Designing a minibinder for a Roseateles immunity protein

The target is immunity protein 50 of a polymorphic toxin system from Roseateles, possibly a single domain of it: MPVIHFGTSSEYVKISLPPSFSTEAWLQVDVEIAVCGFQGRIEPWVEPTDFEAFTKQLRALYDSLQGEATLCPREGQFTIKLVCTPGGHIEVTGEAWSKATYENKLEYVLQLDQSFLAAPLRDLEGLRAAAGNSVG

The starting design is an 83-residue helical minibinder: GSLREMMADWYYEPVKAALEEIAEALERGEVKDPDKVLDHLEIFIDIAKSFYNVYGDERFKELVEEHEEILKELREYYEELAN

Backbone model:
């Protein structure tokens, strides 16, 4: 089960993908957010092209320590944005709606640095490789 | 038995449940932003279309046909309420 983890063991945005998925179809992911004082878990829907675009942006941000990376699926239940800020920090922001009817929303912020991005970036890059090689 | 059939089975109930939940909320008028939720219903119809195209499972085609009619009726209903 691929897991993309931004943050520490106690404060994070964690995206878990199903064990098997097609790169040609939507997929439902599990998103868990834990920040100071608040925690949420939702099951939003994402297109594979969303991950592809996000991964390219995140690689560029990681390598240059400039700019931003955004995952903003059309379904609109979950967003995550990473921005490099002064002092070498990475600000992670976004929102998560608990239902497809848009009733309750968590707006979240995490403060990270570059070292927290290496693992999730490699995991995201591995999704493309795994998807290309995982045909049975 | 095939991987494709397993993935279709795995996704059918969640897609059906989402379509029904969204449509039922719109029918009962239990939504704060009907335009946004109508657009979300359309997105889930597109999701069902994609699963039919990828997995060939007729159950997704049935969901699409049913909910395209429901979406049309709901858009008309909400347009009339806006008058």
């Amino acid at each position: 089960m691929p897991v993309i983890h931004f943050g520490t063991s106690s404060e994070y945005v964690k995206i878990s993908l199903p064990p098997s998925f097609s790169t040609e179809a939507w997929l439902q992911v599990d998103v868990e957010i834990a920040v100071c004082g608040f925690q949420g878990r939702i099951e939003p829907w994402v297109e594979p092209t969303d991950f592809e675009a996000f991964t390219k942006q995140l690689r560029a941000l990681y390598d240059s320590l400039q700019g931003e990376a955004t995952l903003c699926p059309r379904e609109g239940q979950f967003t995550i944005k990473l921005v490099c800020t002064p002092g070498g920090h990475i600000e992670v922001t976004g929102e998560a709606w608990s239902k497809a009817t848009y009733e309750n929303k968590l707006e979240y912020v995490l403060q990270l640095d570059q070292s927290f991005l290496a693992a999730p970036l490699r995991d995201l890059e591995g999704l493309r490789a795994a998807a290309g090689n995982s045909v049975g | 038995g095939s991987l494709r059939e397993m993935m279709a089975d795995w996704y059918y109930e969640p897609v059906k449940a989402a379509l029904e939940e969204i449509a039922e909320a719109l029918e009962r008028g239990e939504v704060k932003d009907p335009d946004k939720v109508l657009d979300h219903l359309e997105i889930f119809i597109d999701i069902a279309k994609s699963f039919y195209n990828v997995y060939g499972d007729e159950r997704f085609k049935e969901l699409v046909e049913e909910h395209e009619e429901i979406l049309k009726e709901l858009r008309e209903y909400y347009e009339e309420l806006a008058n």

The site consists mostly of target loops. The binder's first helix lies against the target's Pro18, Phe21, Leu27 and Trp45, while its second crosses Ala25, Trp26, Trp45, Arg74, Glu75 and the loop from Ala100 to Tyr102. Every structure here, and every gain, loss or tie in binding, is a computational estimate rather than a measurement. Each design is made from the incumbent, the best so far, and compared with it.

1. Q: Do M7R and Y55I together improve predicted binding? A: No, it stays about the same. In helix 1, Arg7 keeps methionine's packing against the target's Phe21 and Ser22 and adds hydrogen bonds to both. In helix 2, Ile55 gives up tyrosine's faint contact with target Ser22 and Ala25. The new bonds bring no net benefit, and neither substitution is kept.

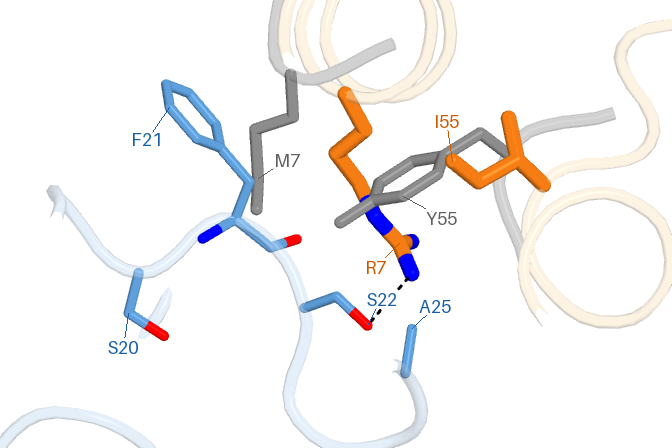
M7R and Y55I near target Phe21, Ser22 and Ala25, with old side chains gray, new ones orange and target residues blue. Throughout, dashed lines are the polar contacts of just the one model drawn; the description keeps to bonds found in a majority of the models.

2. Q: With H40D, does predicted binding drop? A: No, it holds steady, and the incumbent stays. His40, in helix 2, hydrogen-bonds to the target's Glu75, Tyr102 and Ala100 backbone. Aspartate keeps only the packing on Tyr102 and puts negative charge near Glu75. A new hydrogen bond from binder Asp46 to target Trp26 may compensate, but the contacts do not fully explain the tie.

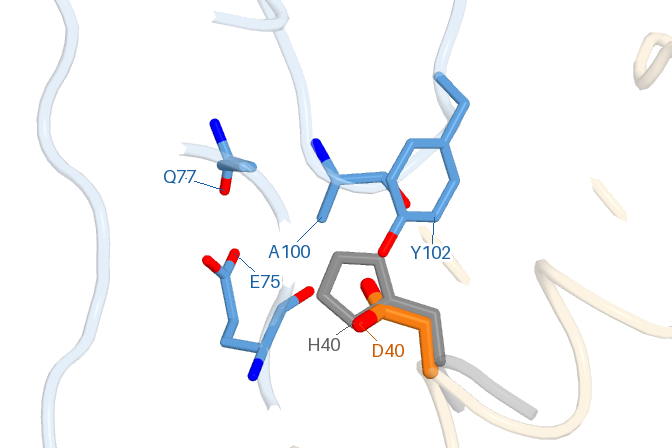
H40D beside target Glu75, Ala100 and Tyr102.

3. Q: Is the design with V37E and Y55W predicted to be stronger, weaker or unchanged? A: Weaker, so it is dropped. Val37, in helix 2, rests on the target's Thr101, whereas glutamate lies against Tyr102. Trp55 finds no lasting contact. Replacing a small nonpolar contact with a charge may be costly, though either substitution could be responsible.

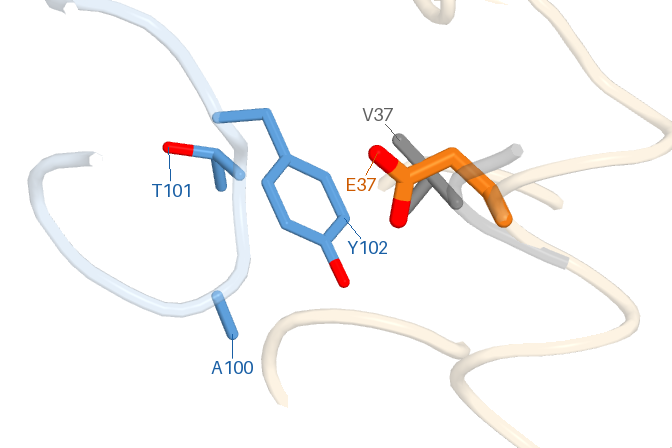
V37E beside target Thr101 and Tyr102.

4. Q: What is the net effect of I22W and D46W? A: A net loss in predicted binding, and both are discarded. In helix 1, Trp22 touches the target's Ala100 just as isoleucine does. In helix 2, Trp46 lies against target Arg74 but cannot form aspartate's salt bridge, and nearby binder Ile43 loses contact with target Arg74 and Glu75. The missing charge pair is a plausible cause.

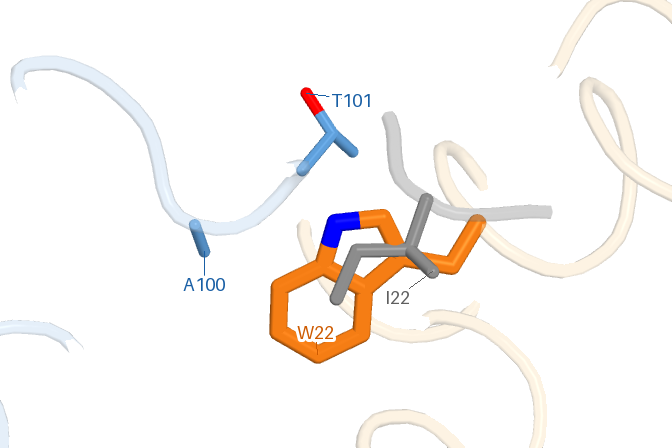
I22W beside target Ala100 and Thr101.

5. Q: Were the binder to carry F44S and I47D, how would it fare? A: Likely worse than the incumbent, which stays. In the middle of helix 2, Phe44 and Ile47 both cover the target's Trp45. Their replacements leave that ring and touch target Trp26. Asp47 hydrogen-bonds to Trp26 but sits near the target's acidic Glu47 and Glu75. Lost hydrophobic packing and charge repulsion probably outweigh the new bond.

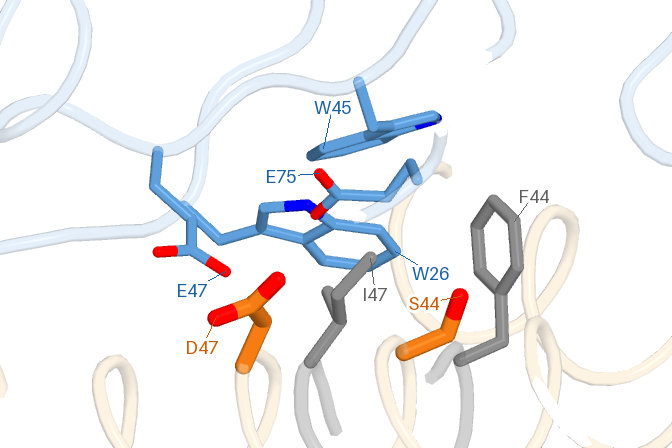
I47D and F44S among target Trp26, Trp45, Glu47 and Glu75.

6. Q: Do M7A and I70L make the binder bind better? A: Yes, predicted binding goes up, and this design becomes the incumbent. Ala7 gives up methionine's contacts with the target's Phe21 and Ser22, while position 70, in helix 3, has no consistent target contact before or after. The contacts do not explain the gain. Both residues favor helices and might steady the fold, but neither can be credited alone.

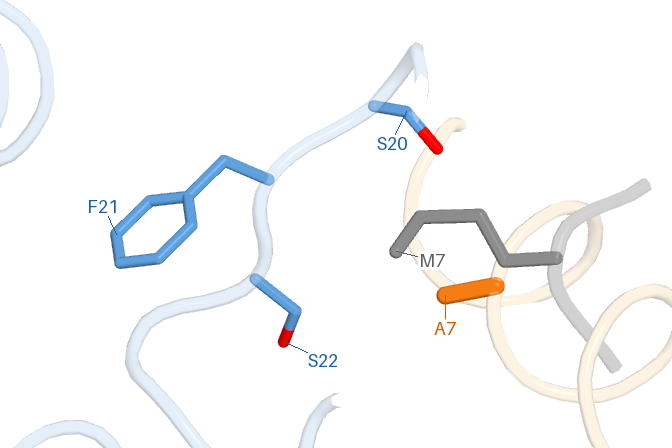
M7A near target Phe21 and Ser22.

7. Q: With I43V and I47W, does predicted binding drop? A: Yes, sharply, and neither is kept. In helix 2, Val43 touches the target's Trp26 and Arg74 where isoleucine touches Glu75. Trp47 retains contact with target Trp26 and Trp45 and also reaches Glu75. Meanwhile, binder Trp10 and Tyr11 lose target Pro19 and Leu27, suggesting that the bulky ring may disturb how the binder sits.

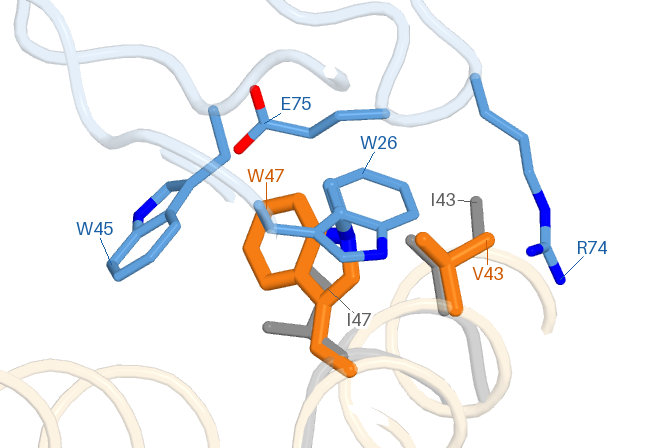
I47W and I43V among target Trp26, Trp45, Arg74 and Glu75.

8. Q: Does F44W give a stronger binder, a weaker one or no change? A: A much weaker one by prediction, so Phe44 stays. Tryptophan meets the same target residues, Trp45 and Glu75, but binder His40 loses packing and a hydrogen bond with Glu75, and binder Tyr11 leaves target Leu27. The double ring seems too large for this spot.

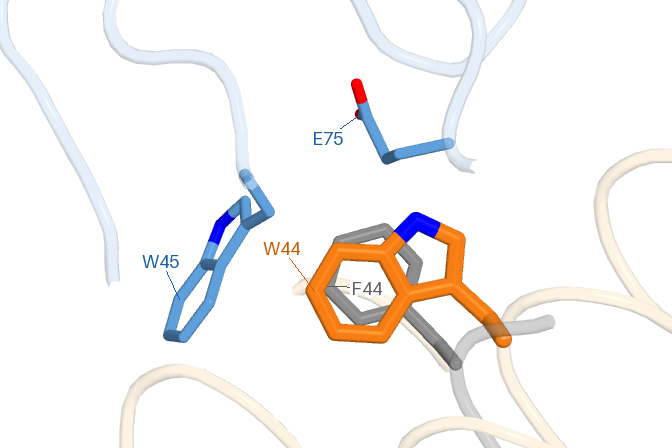
F44W against target Trp45 and Glu75.

9. Q: What is the net effect of F44Y and F51L? A: A large predicted loss, leaving the incumbent in place. Tyr44 keeps phenylalanine's packing and hydrogen-bonds to the target's Glu75, while binder His40 loses a bond to that residue. Further along helix 2, Phe51 spans target Ala25, Trp26 and Trp45, but leucine reaches only Trp45. That reduced coverage may be the problem, though this pair alone cannot settle it.

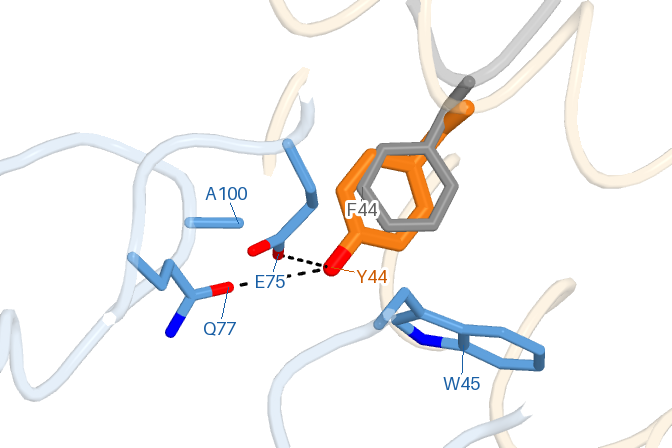
F44Y near target Trp45 and Glu75.

10. Q: How would a binder with W10R and H40E fare? A: Likely on par with the incumbent, which stays. In helix 1, Trp10 rests on the target's Pro19, whereas arginine only grazes Pro18. Glu40 brings like charge near target Glu75 but still packs against Glu75, Ala100 and Tyr102, and hydrogen-bonds to Tyr102. Position 40 again tolerates an acid, perhaps because solvent screens the repulsion.

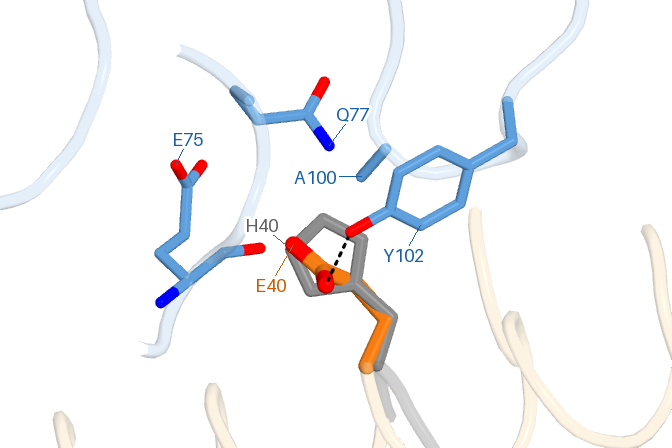
H40E beside target Glu75, Ala100 and Tyr102.

11. Q: Do P14V and D46E improve predicted binding? A: No, it is about the same, and neither is carried forward. Val14, in helix 1, takes over proline's contact with the target's Trp45, and the longer Glu46 preserves the salt bridge to target Arg74. Each keeps the chemistry of the original contact, which probably accounts for the tie.

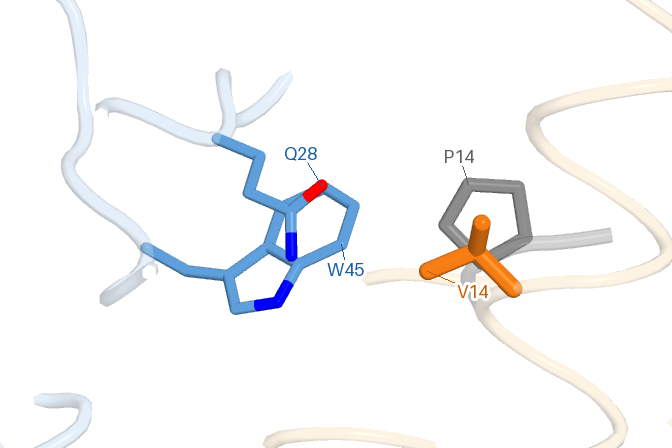
P14V beside target Gln28 and Trp45.

12. Q: With F44Y alone, does predicted binding drop? A: No, it holds steady, and the incumbent keeps Phe44. Tyrosine preserves packing on the target's Trp45 and Glu75, reaches Ala100 and hydrogen-bonds to Glu75. Since design 9 differs from this one only by F51L, its large loss points to removing the Phe51 ring.

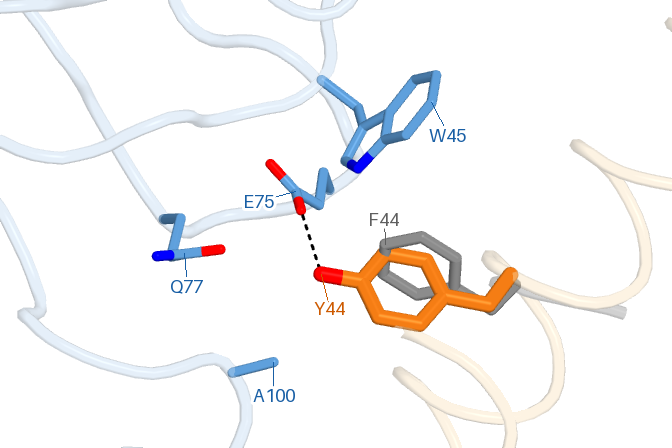
F44Y among target Trp45, Glu75 and Ala100.

13. Q: Is the W10Y design predicted to be stronger, weaker or unchanged? A: Stronger, and it becomes the incumbent. Where tryptophan touches only the target's Pro19, tyrosine lies against Pro18, Pro19 and Phe21. Aromatic faces pair well with proline rings, and the smaller ring appears to fit this loop more fully.

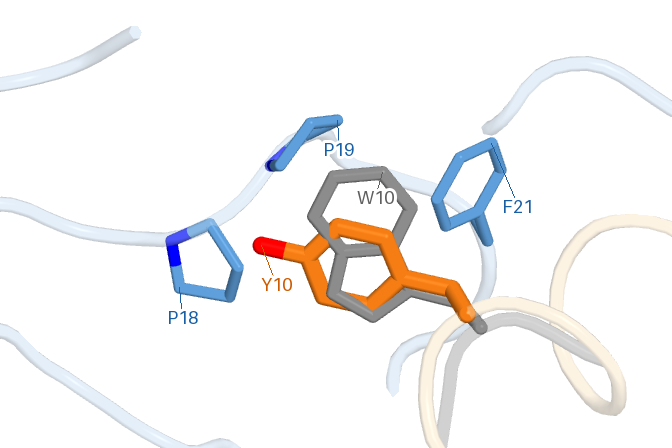
W10Y against target Pro18, Pro19 and Phe21.

14. Q: What is the net effect of Y10V and F44I? A: A large loss in predicted binding, so both are dropped. Val10 no longer holds the target's Pro18, Pro19 or Phe21, and binder Met6 and Ala7 also leave Phe21. Ile44 only brushes target Trp45 and Glu75. These branched side chains seem too short to replace the rings, though their shares of the loss are unknown.

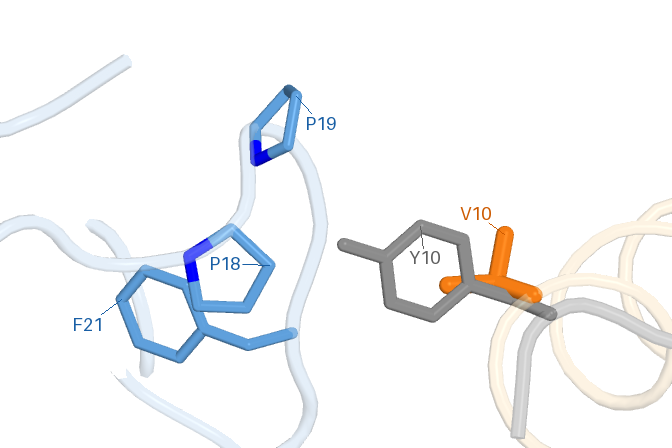
Y10V near target Pro18, Pro19 and Phe21.

15. Q: Were the binder to carry Y11M, how would it fare? A: Likely far worse, so Tyr11 stays. This helix 1 tyrosine packs against the target's Gln28 and Trp45, while methionine keeps only Trp45. Binder Met6 and Ala7 also lose target Phe21, and binder Tyr10 loses target Pro19. The rigid ring probably helps seat this whole end of the helix.

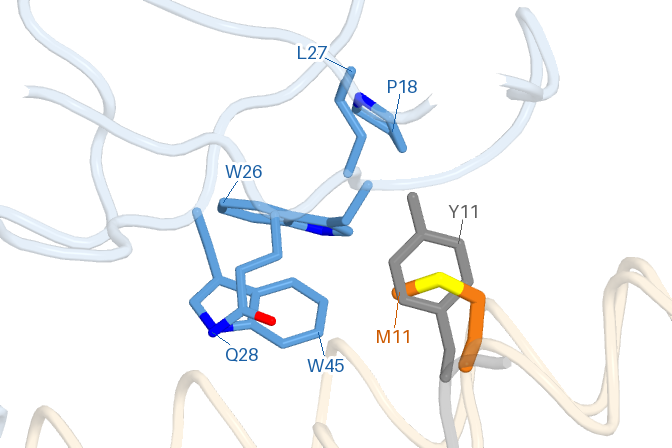
Y11M near target Leu27, Gln28 and Trp45.

16. Q: Do P14R and F51M make the binder bind better? A: No, it is predicted to bind worse, and neither is kept. Arg14 retains contact with the target's Trp45 and adds a hydrogen bond to Gln28. Met51 touches target Trp26 but loses Ala25 and Trp45, and binder Tyr10 slips from target Pro19 and Phe21. The result fits a preference for a ring at position 51, although Arg14 may contribute.

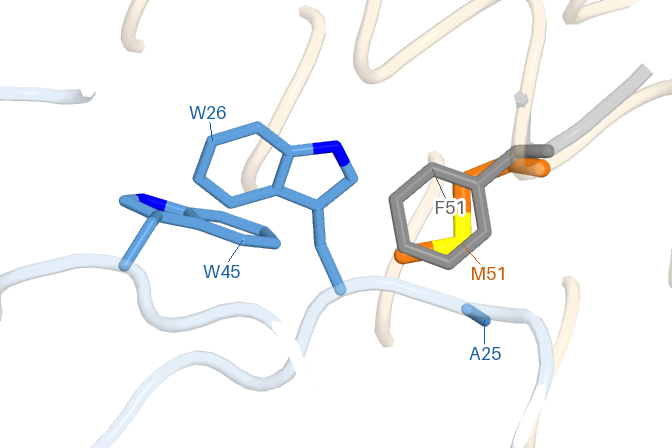
F51M beside target Ala25, Trp26 and Trp45.

17. Q: With Y10L and E21M, does predicted binding drop? A: Yes, steeply, and the incumbent stays. Leu10, like valine, makes no lasting contact with the target's Pro18, Pro19 or Phe21. Later in helix 1, Met21 trades glutamate's salt bridge with target Lys99 for packing on Ala100. Either loss could matter.

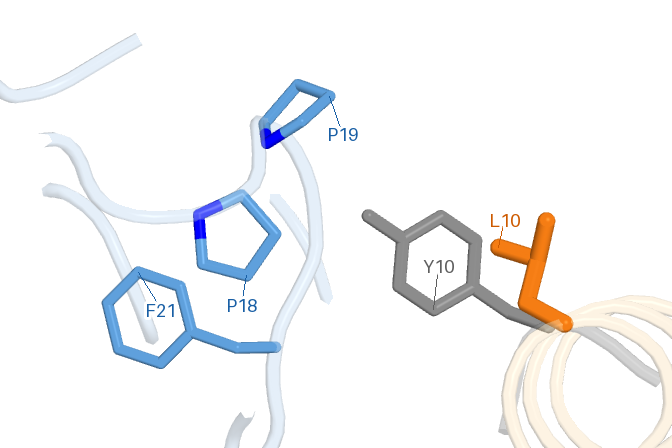
Y10L near target Pro18, Pro19 and Phe21.

18. Q: Is V15W predicted to give a stronger binder, a weaker one or no change? A: No change, so Val15 remains. Both side chains reach from helix 1 to the target's Trp45, but with tryptophan the neighboring binder Pro14 loses its contact there. The extra bulk seems merely to redistribute the packing.

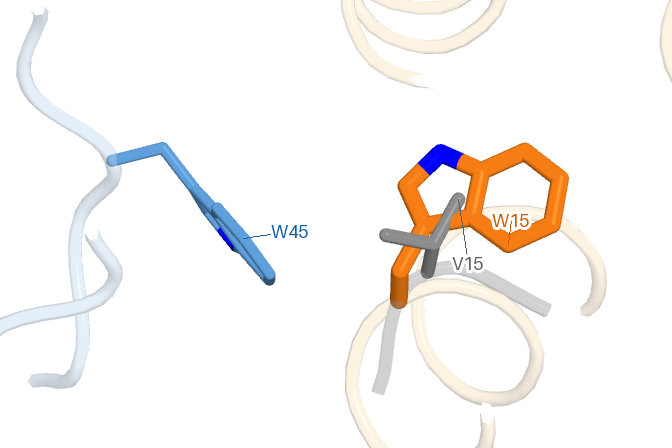
V15W against target Trp45.

19. Q: What is the net effect of H40K and S50K? A: A net gain in predicted binding, making this the incumbent. Lys40 keeps histidine's hydrogen bonds to the target's Glu75 and Ala100 backbones, loses the one to Tyr102 and forms a salt bridge with Glu75. Also in helix 2, Lys50 lays its long chain on target Ala25 and Trp26, which serine only skims. Charge pairing and added packing could both help, but neither substitution is tested alone.

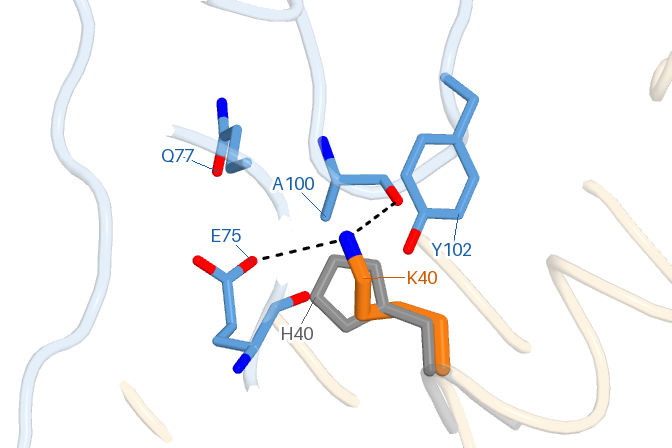
H40K beside target Glu75, Ala100 and Tyr102.

The best design overall is design 19, which carries M7A, W10Y, H40K, S50K and I70L. It has a confidently modelled interface and is predicted to bind far better than the starting design.

Its sequence is: GSLREMAADYYYEPVKAALEEIAEALERGEVKDPDKVLDKLEIFIDIAKKFYNVYGDERFKELVEEHEELLKELREYYEELAN

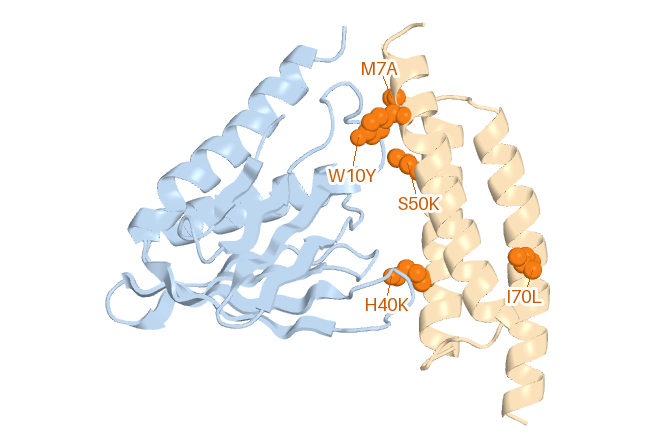
The final complex, with the target pale blue, the binder pale orange and side chains that differ from the start shown as orange spheres.

What does this target want from a binder? The predictions favor well-fitted hydrophobic packing around its Trp45 and Trp26. The clearest preferences are for tyrosine at binder position 11, phenylalanine or tyrosine at 44, and phenylalanine at 51. Isoleucine suits position 47, although its alternatives appear only in paired substitutions. Against the target's Pro18, Pro19 and Phe21, tyrosine is the favored residue at binder position 10.

Around this core, the predictions favor keeping an acid at binder position 46 for target Arg74, and perhaps at 21 for target Lys99. Lysines at binder positions 40 and 50 help as a pair, as do Ala7 and Leu70, though position 40 also tolerates acids.

The predictions disfavor tryptophan at binder position 44, methionine at 11 and leucine at 51. With less certainty, they also warn against shrinking position 44, putting tryptophan or aspartate at 47, or using valine or leucine at 10. An added hydrogen bond or a larger side chain does not by itself improve predicted binding here; preserving the fit of the aromatic rings appears to matter more.